Sequence changes in a minibinder against a DUF6894 protein

The target was a DUF6894 domain-containing protein from Sphingomonadales, and the sequence used may be just one domain of it. The binder was an 86-residue minibinder. The structures and binding effects described here were all computed, so they are plausible guesses rather than measurements.

Target sequence: MERYFFNLAGAIVDPDDKGMELLNLSDARIMAARHAGEYLRDRPEVAWLSNEFRIEVTNADGLVLFTFIAFGVDAPAGQGT

Starting binder sequence: SKKKKSYLFFLLSNKPSNGLFDPDFDVENATLTAIVIDNDDPDNFKVVVFSLSDLLYLKKKFKGMTLKEAAKTDEFLDFVDKKADQ

Predicted structure:
């Protein structure tokens, strides 16, 4: 068990001051995806802003363990039709 | 005009860098996934999980670009489409 902090650090900036106790890094990666999915479900427009949707997951010492980035792109073919 | 496809990209990386295809981007510890959505048939989307060799190829081809910059190019999206059709 370790505490992971899911910090929004892209289009939305919102540091996580609470964190979450999870079994391991693999569970933290899944949780980051779930957080991203919940956020994008509620606010889908953030995937299309100029800044990416970004979660920086840190440990209690503030070390960045991994980042999760998400964004949408529409095909350029919309210009060719 | 209507857009024919939409792509959602998800990148998990152990670096805080904004540059996906910088020389120091660690492809061995990254996971890139794309969801390719045909806007005429959105319930039938395709999922692409890029291999290490795919990421090495993209890093070389799109050197100096972020993922978001590269994803706006026809070359990148053609590559994604080809992977989705395999």
């Amino acid at each position: 068990m370790e505490r992971y902090f899911f910090n929004l650090a892209g289009a939305i900036v919102d540091p996580d001051d609470k964190g979450m106790e999870l079994l391991n890094l693999s569970d933290a990666r899944i949780m980051a995806a779930r957080h991203a999915g919940e956020y994008l479900r509620d606010r889908p427009e953030v995937a299309w802003l100029s800044n990416e949707f970004r979660i920086e997951v840190t440990n209690a010492d503030g070390l960045v363990l991994f980042t999760f980035i998400a964004f949408g792109v529409d095909a350029p073919a919309g210009q060719g039709t | 005009s209507k857009k024919k496809k939409s792509y959602l990209f998800f990148l998990l990386s152990n670096k805080p860098s904004n540059g996906l295809f910088d020389p120091d981007f660690d492809v061995e510890n990254a996971t890139l996934t794309a969801i390719v959505i045909d806007n005429d048939d959105p319930d039938n989307f395709k999922v692409v999980v890029f291999s290490l060799s795919d990421l090495l190829y993209l890093k070389k081809k799109f050197k100096g670009m972020t993922l978001k910059e590269a994803a706006k190019t026809d070359e990148f999206l053609d590559f994604v489409d080809k992977k989705a059709d395999q």

The site centered on an exposed strand of the target, running from L65 to D74. The binder's first strand lay antiparallel to it, with binder K5, Y7, F9, L11 and S13 making backbone hydrogen bonds to target A75, V73, F71, I69 and T67, respectively. Between those positions, binder L8 rested on target W48, F10 on F68 and A70, and L12 on R29 and F66. The binder's second helix brought L67, K68 and A71 against target F71.

Each variant was built from the best design so far, the incumbent, and compared with it.

Variant 1. Once F10G and L67Q were made, the binder was predicted to grip the target far more loosely than the incumbent did. Binder F10 had covered target F68 and A70 from the middle of the strand, while helix residue L67 had leaned on target F71. Afterward, the binder could not be placed reliably. Glycine removes a side chain and makes a strand more flexible, and glutamine puts a polar group against an aromatic ring, so either could have been responsible. The starting design remained the incumbent.

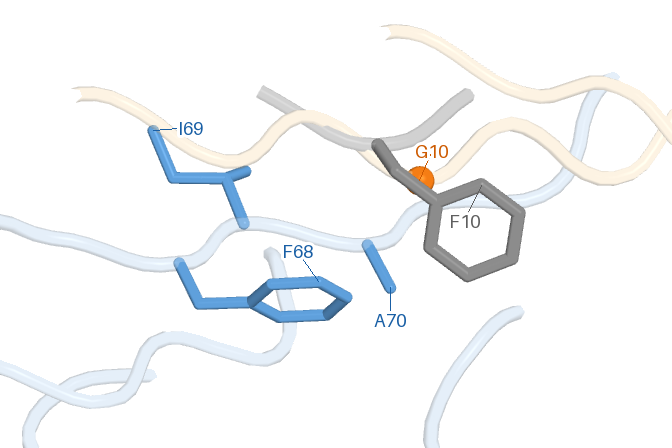
F10G near target F68, I69 and A70, with the old side chain in gray, the new residue in orange and the target's residues in blue. Only one of the repeated predictions is pictured each time, with dashes for its possible hydrogen bonds; a bond that most other predictions lack is treated as absent in the text.

Variant 2. Predicted affinity for the F10Y variant went down, and it was set aside. Tyrosine kept the contacts with target F68 and A70 and also reached target L40, while a backbone hydrogen bond from binder P16 to target R54 disappeared. The added hydroxyl may have been the problem, since burying a polar group among nonpolar residues is costly unless it finds a partner.

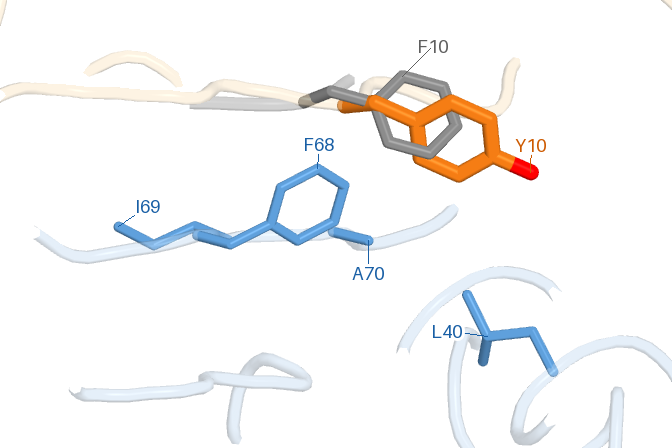
F10Y with target L40, F68, I69 and A70.

Variant 3. As a result of L11Y, predicted affinity was neither gained nor lost, and the incumbent stayed. Like leucine, tyrosine at this strand position paired its backbone with target I69 and laid its side chain against the same residue, which suggests there was room for a ring. The bond from binder P16 to target R54 vanished here too, so losing it was not necessarily costly.

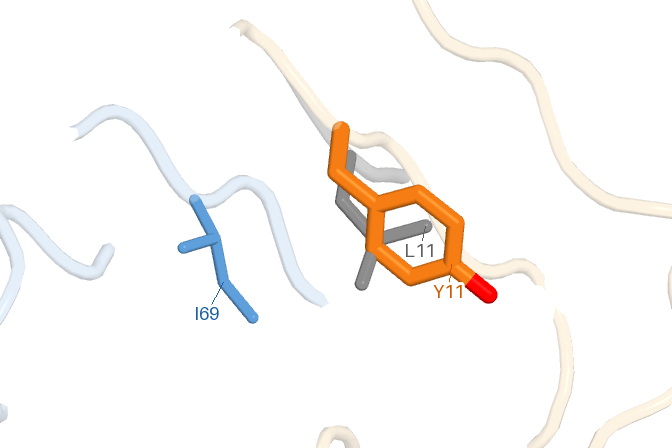
L11Y beside target I69.

Variant 4. When A71I was modeled, the complex was destabilized, and the substitution was dropped. Binder A71, in the second helix, had set its small methyl group against target F71. With isoleucine, the binder's position became uncertain. A bulkier, branched side chain may have crowded the spot where the helix met the target's ring.

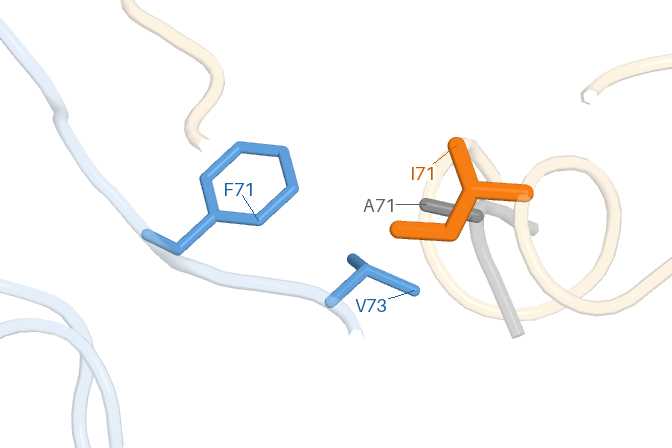
A71I with target F71 and V73.

Variant 5. Upon L11P, the complex was predicted to form far less readily, leaving the incumbent in place. Binder L11 had met target I69 through both backbone and side chain, whereas the proline variant had no dependable binding arrangement. Proline lacks the amide hydrogen used in strand pairing and fits poorly in the middle of a sheet. Given that tyrosine had been tolerated, the damage probably came through the backbone.

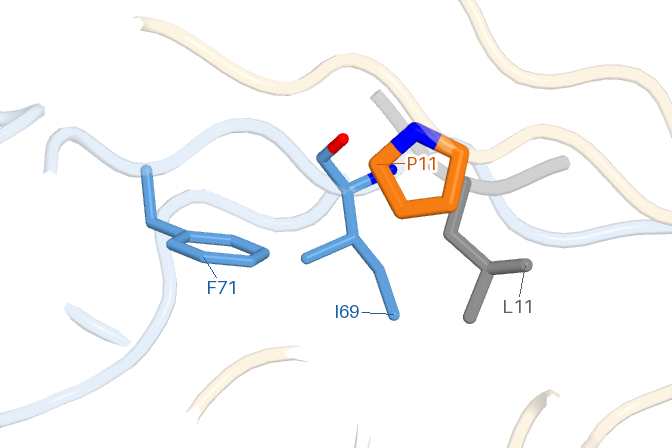
L11P near target I69 and F71.

Variant 6. With S13L in place, the binder was expected to hold the target about as tightly as the incumbent did, and the change was not kept. Serine and leucine, at the end of the binder's strand, made the same backbone hydrogen bond with target T67. The larger side chain found no new partner, and the link from binder P16 to target R54 again dropped out. This position seemed to contribute mainly through its backbone.

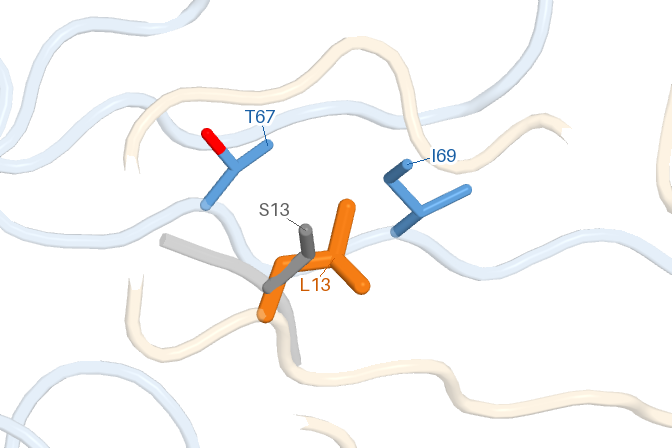
S13L with target T67 and I69.

Variant 7. Predicted affinity for the L52K variant went up, making it the new incumbent. Binder position 52 lay in the first helix and had no consistent contact with the target as either leucine or lysine, so the contacts did not explain the gain. Lysine might have suited the binder's own surface better, or offered some distant attraction to a target rich in acidic residues.

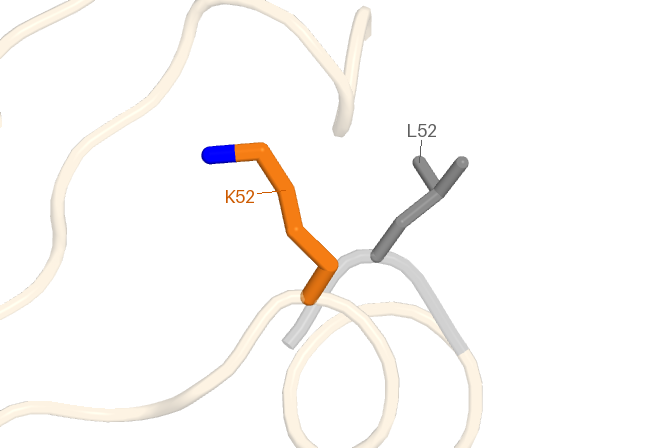
L52K, with no target residue close enough to be drawn.

Variant 8. As a result of L8Q, a great deal of predicted affinity was lost, and the L52K design remained the incumbent. Binder L8 had extended from the strand onto target W48, and with glutamine there was no trustworthy placement of the binder. The two side chains are similar in size, so polarity was the likely cause. Leucine can shield the broad face of a tryptophan without giving up hydrogen bonds to water, as an amide must.

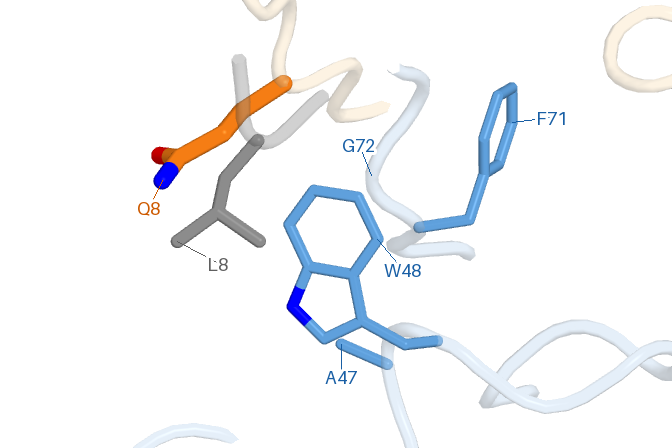
L8Q with target A47, W48, F71 and G72.

Variant 9. When L20T was modeled, the complex was stabilized, and the substitution joined L52K in the incumbent. Binder position 20 sat in the loop after the first strand, and neither residue touched the target steadily. Any benefit was presumably indirect, perhaps because a smaller, more polar side chain suited the loop.

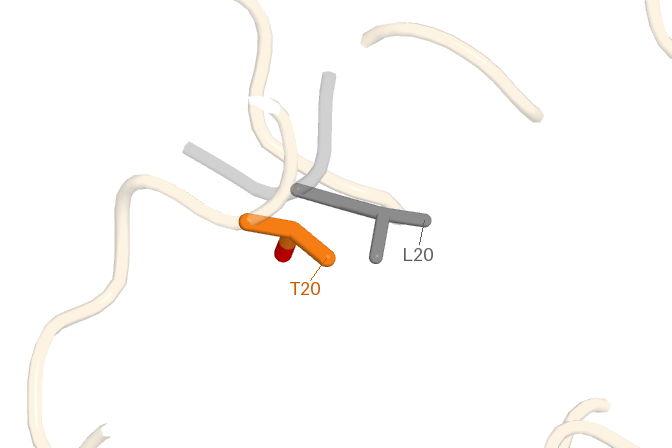
L20T, with no target residue near enough to show.

Variant 10. Upon F10M and A71M together, the complex was predicted to form much less readily, and neither was retained. Binder M10 still touched target F68 but gave up A70. In the helix, M71 kept target F71 and extended to V73. Elsewhere, binder L12 picked up target F68, but binder L8 came off W48 and F9 came off F71. The new contacts apparently did not make up for the thinner coverage along the strand, although the blame could not be divided between the substitutions.

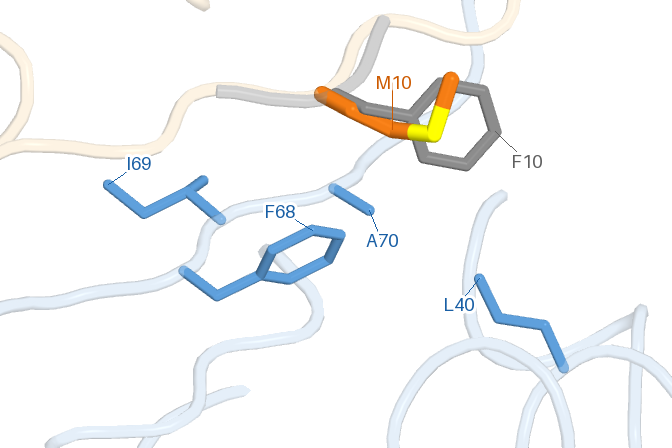
F10M with target L40, F68, I69 and A70.

Variant 11. Once F10L and N14F were made, the predicted grip was far looser than the incumbent's, and the pair was discarded. Binder L10 held target F68 but no longer reached A70. In the loop, N14 had only grazed target L65 and F66, whereas F14 settled against F66. Binder L8 shifted from target W48 to F71. The loss of the A70 and W48 contacts echoed the previous variant, hinting that the ring of F10 helped seat the strand, though each case included a second substitution.

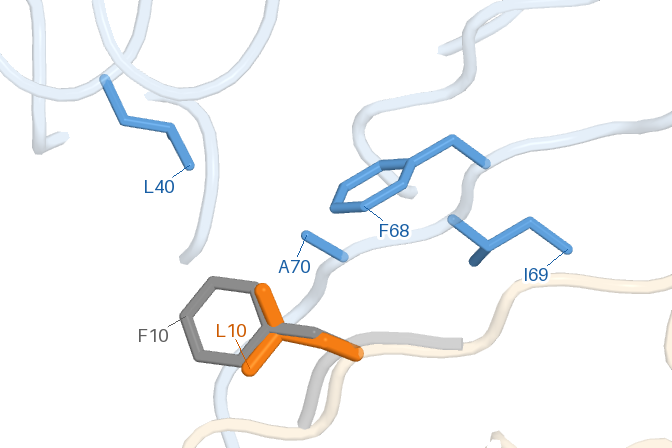
F10L with target L40, F68, I69 and A70.

Variant 12. Predicted affinity for the variant carrying L12M and K15E went up, and both entered the incumbent. Binder L12 had touched target R29 and F66. Methionine kept those and added A33 and F68, bridging the target's helix and strand. Loop position 15 only brushed target T67 as either lysine or glutamate, while binder N14 gained a hydrogen bond to target R29. A long, flexible side chain filling this groove was an appealing explanation, but the charge reversal could also have contributed.

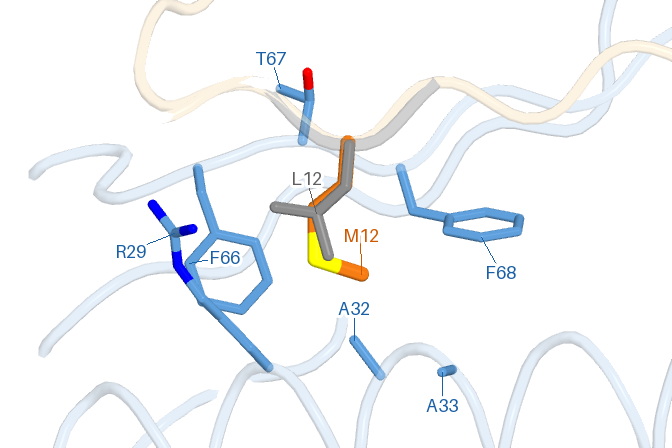
L12M with target R29, A32, A33, F66, T67 and F68.

Variant 13. As a result of M12F, predicted affinity was lost, so methionine stayed. Phenylalanine preserved the contacts with target A33, F66 and F68 but lost R29, which both leucine and methionine had reached. A rigid ring probably could not follow the groove as closely as a flexible chain.

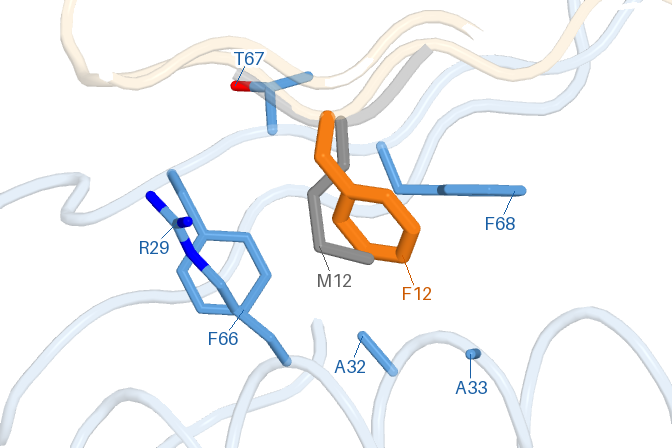
M12F with target R29, A32, A33, F66, T67 and F68.

Variant 14. When K2D and K5R were modeled together, the complex was destabilized, and the incumbent stood. Near the binder's N-terminus, K2 had made no lasting contact, and D2 only skimmed target A77. At the start of the strand, R5 kept the backbone bond to target A75. Binder Y7 gained contact with target V73, and binder S17 formed a backbone hydrogen bond to target R54. These contacts did not account for the decline, though a new negative charge facing an acidic target might have played a part.

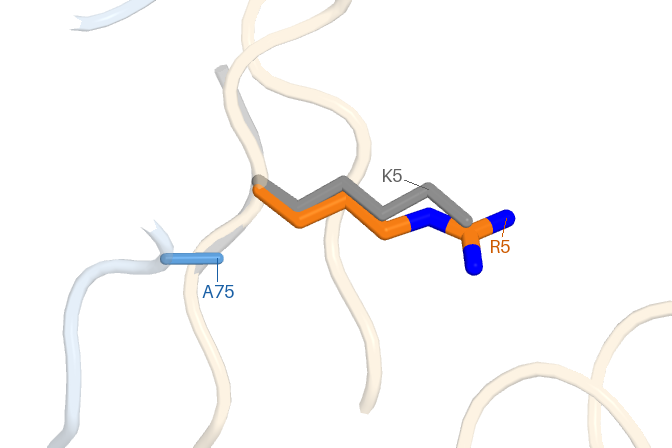
K5R beside target A75.

Variant 15. Upon K5M and L11F, the complex was predicted to form far less readily, and both were left behind. Binder M5 preserved the backbone bond to target A75. Binder F11 preserved the one to target I69 and added side-chain contact with it, which L11 no longer made in the incumbent. Nothing in these contacts explained so large a drop. Because tyrosine had been tolerated at position 11, suspicion fell on the loss of the charged K5, but neither substitution was tested alone.

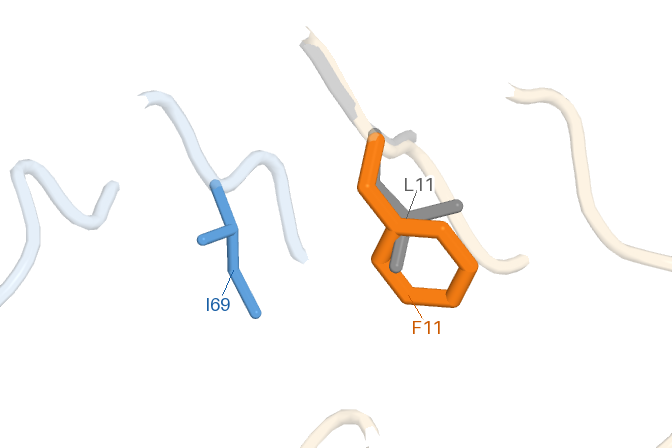
L11F beside target I69.

Variant 16. Once A84L was made, the binder was predicted to grip more loosely than the incumbent did, and alanine was kept. Binder position 84, in the third helix, made no regular contact with the target before or after. The cause was unclear, though a larger nonpolar side chain might have disturbed the binder's own packing or surface.

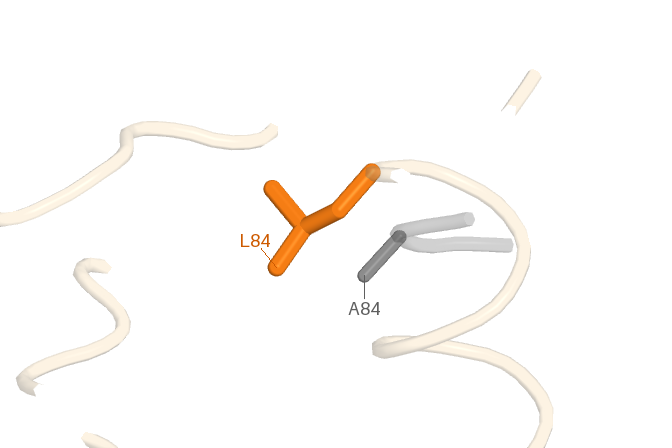
A84L, with no target residue within drawing range.

The best design overall was variant 12, which combined L12M, K15E, L20T and L52K. Its predicted binding was far better than that of the starting design, and its interface was modeled with confidence.

Final binder sequence: SKKKKSYLFFLMSNEPSNGTFDPDFDVENATLTAIVIDNDDPDNFKVVVFSKSDLLYLKKKFKGMTLKEAAKTDEFLDFVDKKADQ

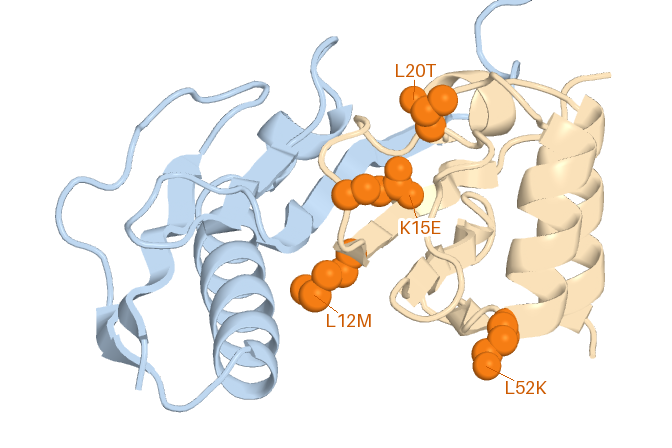
The whole final complex, with the target in pale blue, the binder in pale orange and the side chains that differ from the start as orange spheres.

For this target, the predictions favored an unbroken binder strand, with positions 5, 7, 9, 11 and 13 pairing along the target's backbone from A75 to T67. Side chains had some freedom at positions 11 and 13, but proline at 11 was strongly disfavored. The preferred packing came from nonpolar L8 on target W48, an unmodified phenylalanine ring at position 10 over F68 and A70, and flexible M12 among R29, A33, F66 and F68. Binder F9, L67, K68 and a small A71 surrounded target F71, while hydrogen bonds from binder S6 to D74, N14 to R29 and N18 to R54 lined the edges.

Away from the interface, the predictions favored polar residues over leucine at binder positions 20 and 52, and alanine over leucine at 84. They argued against a polar side chain at position 8, a hydroxyl on the ring at 10, a rigid ring at 12 and extra bulk at 71, and they supported leaving the N-terminal lysines alone.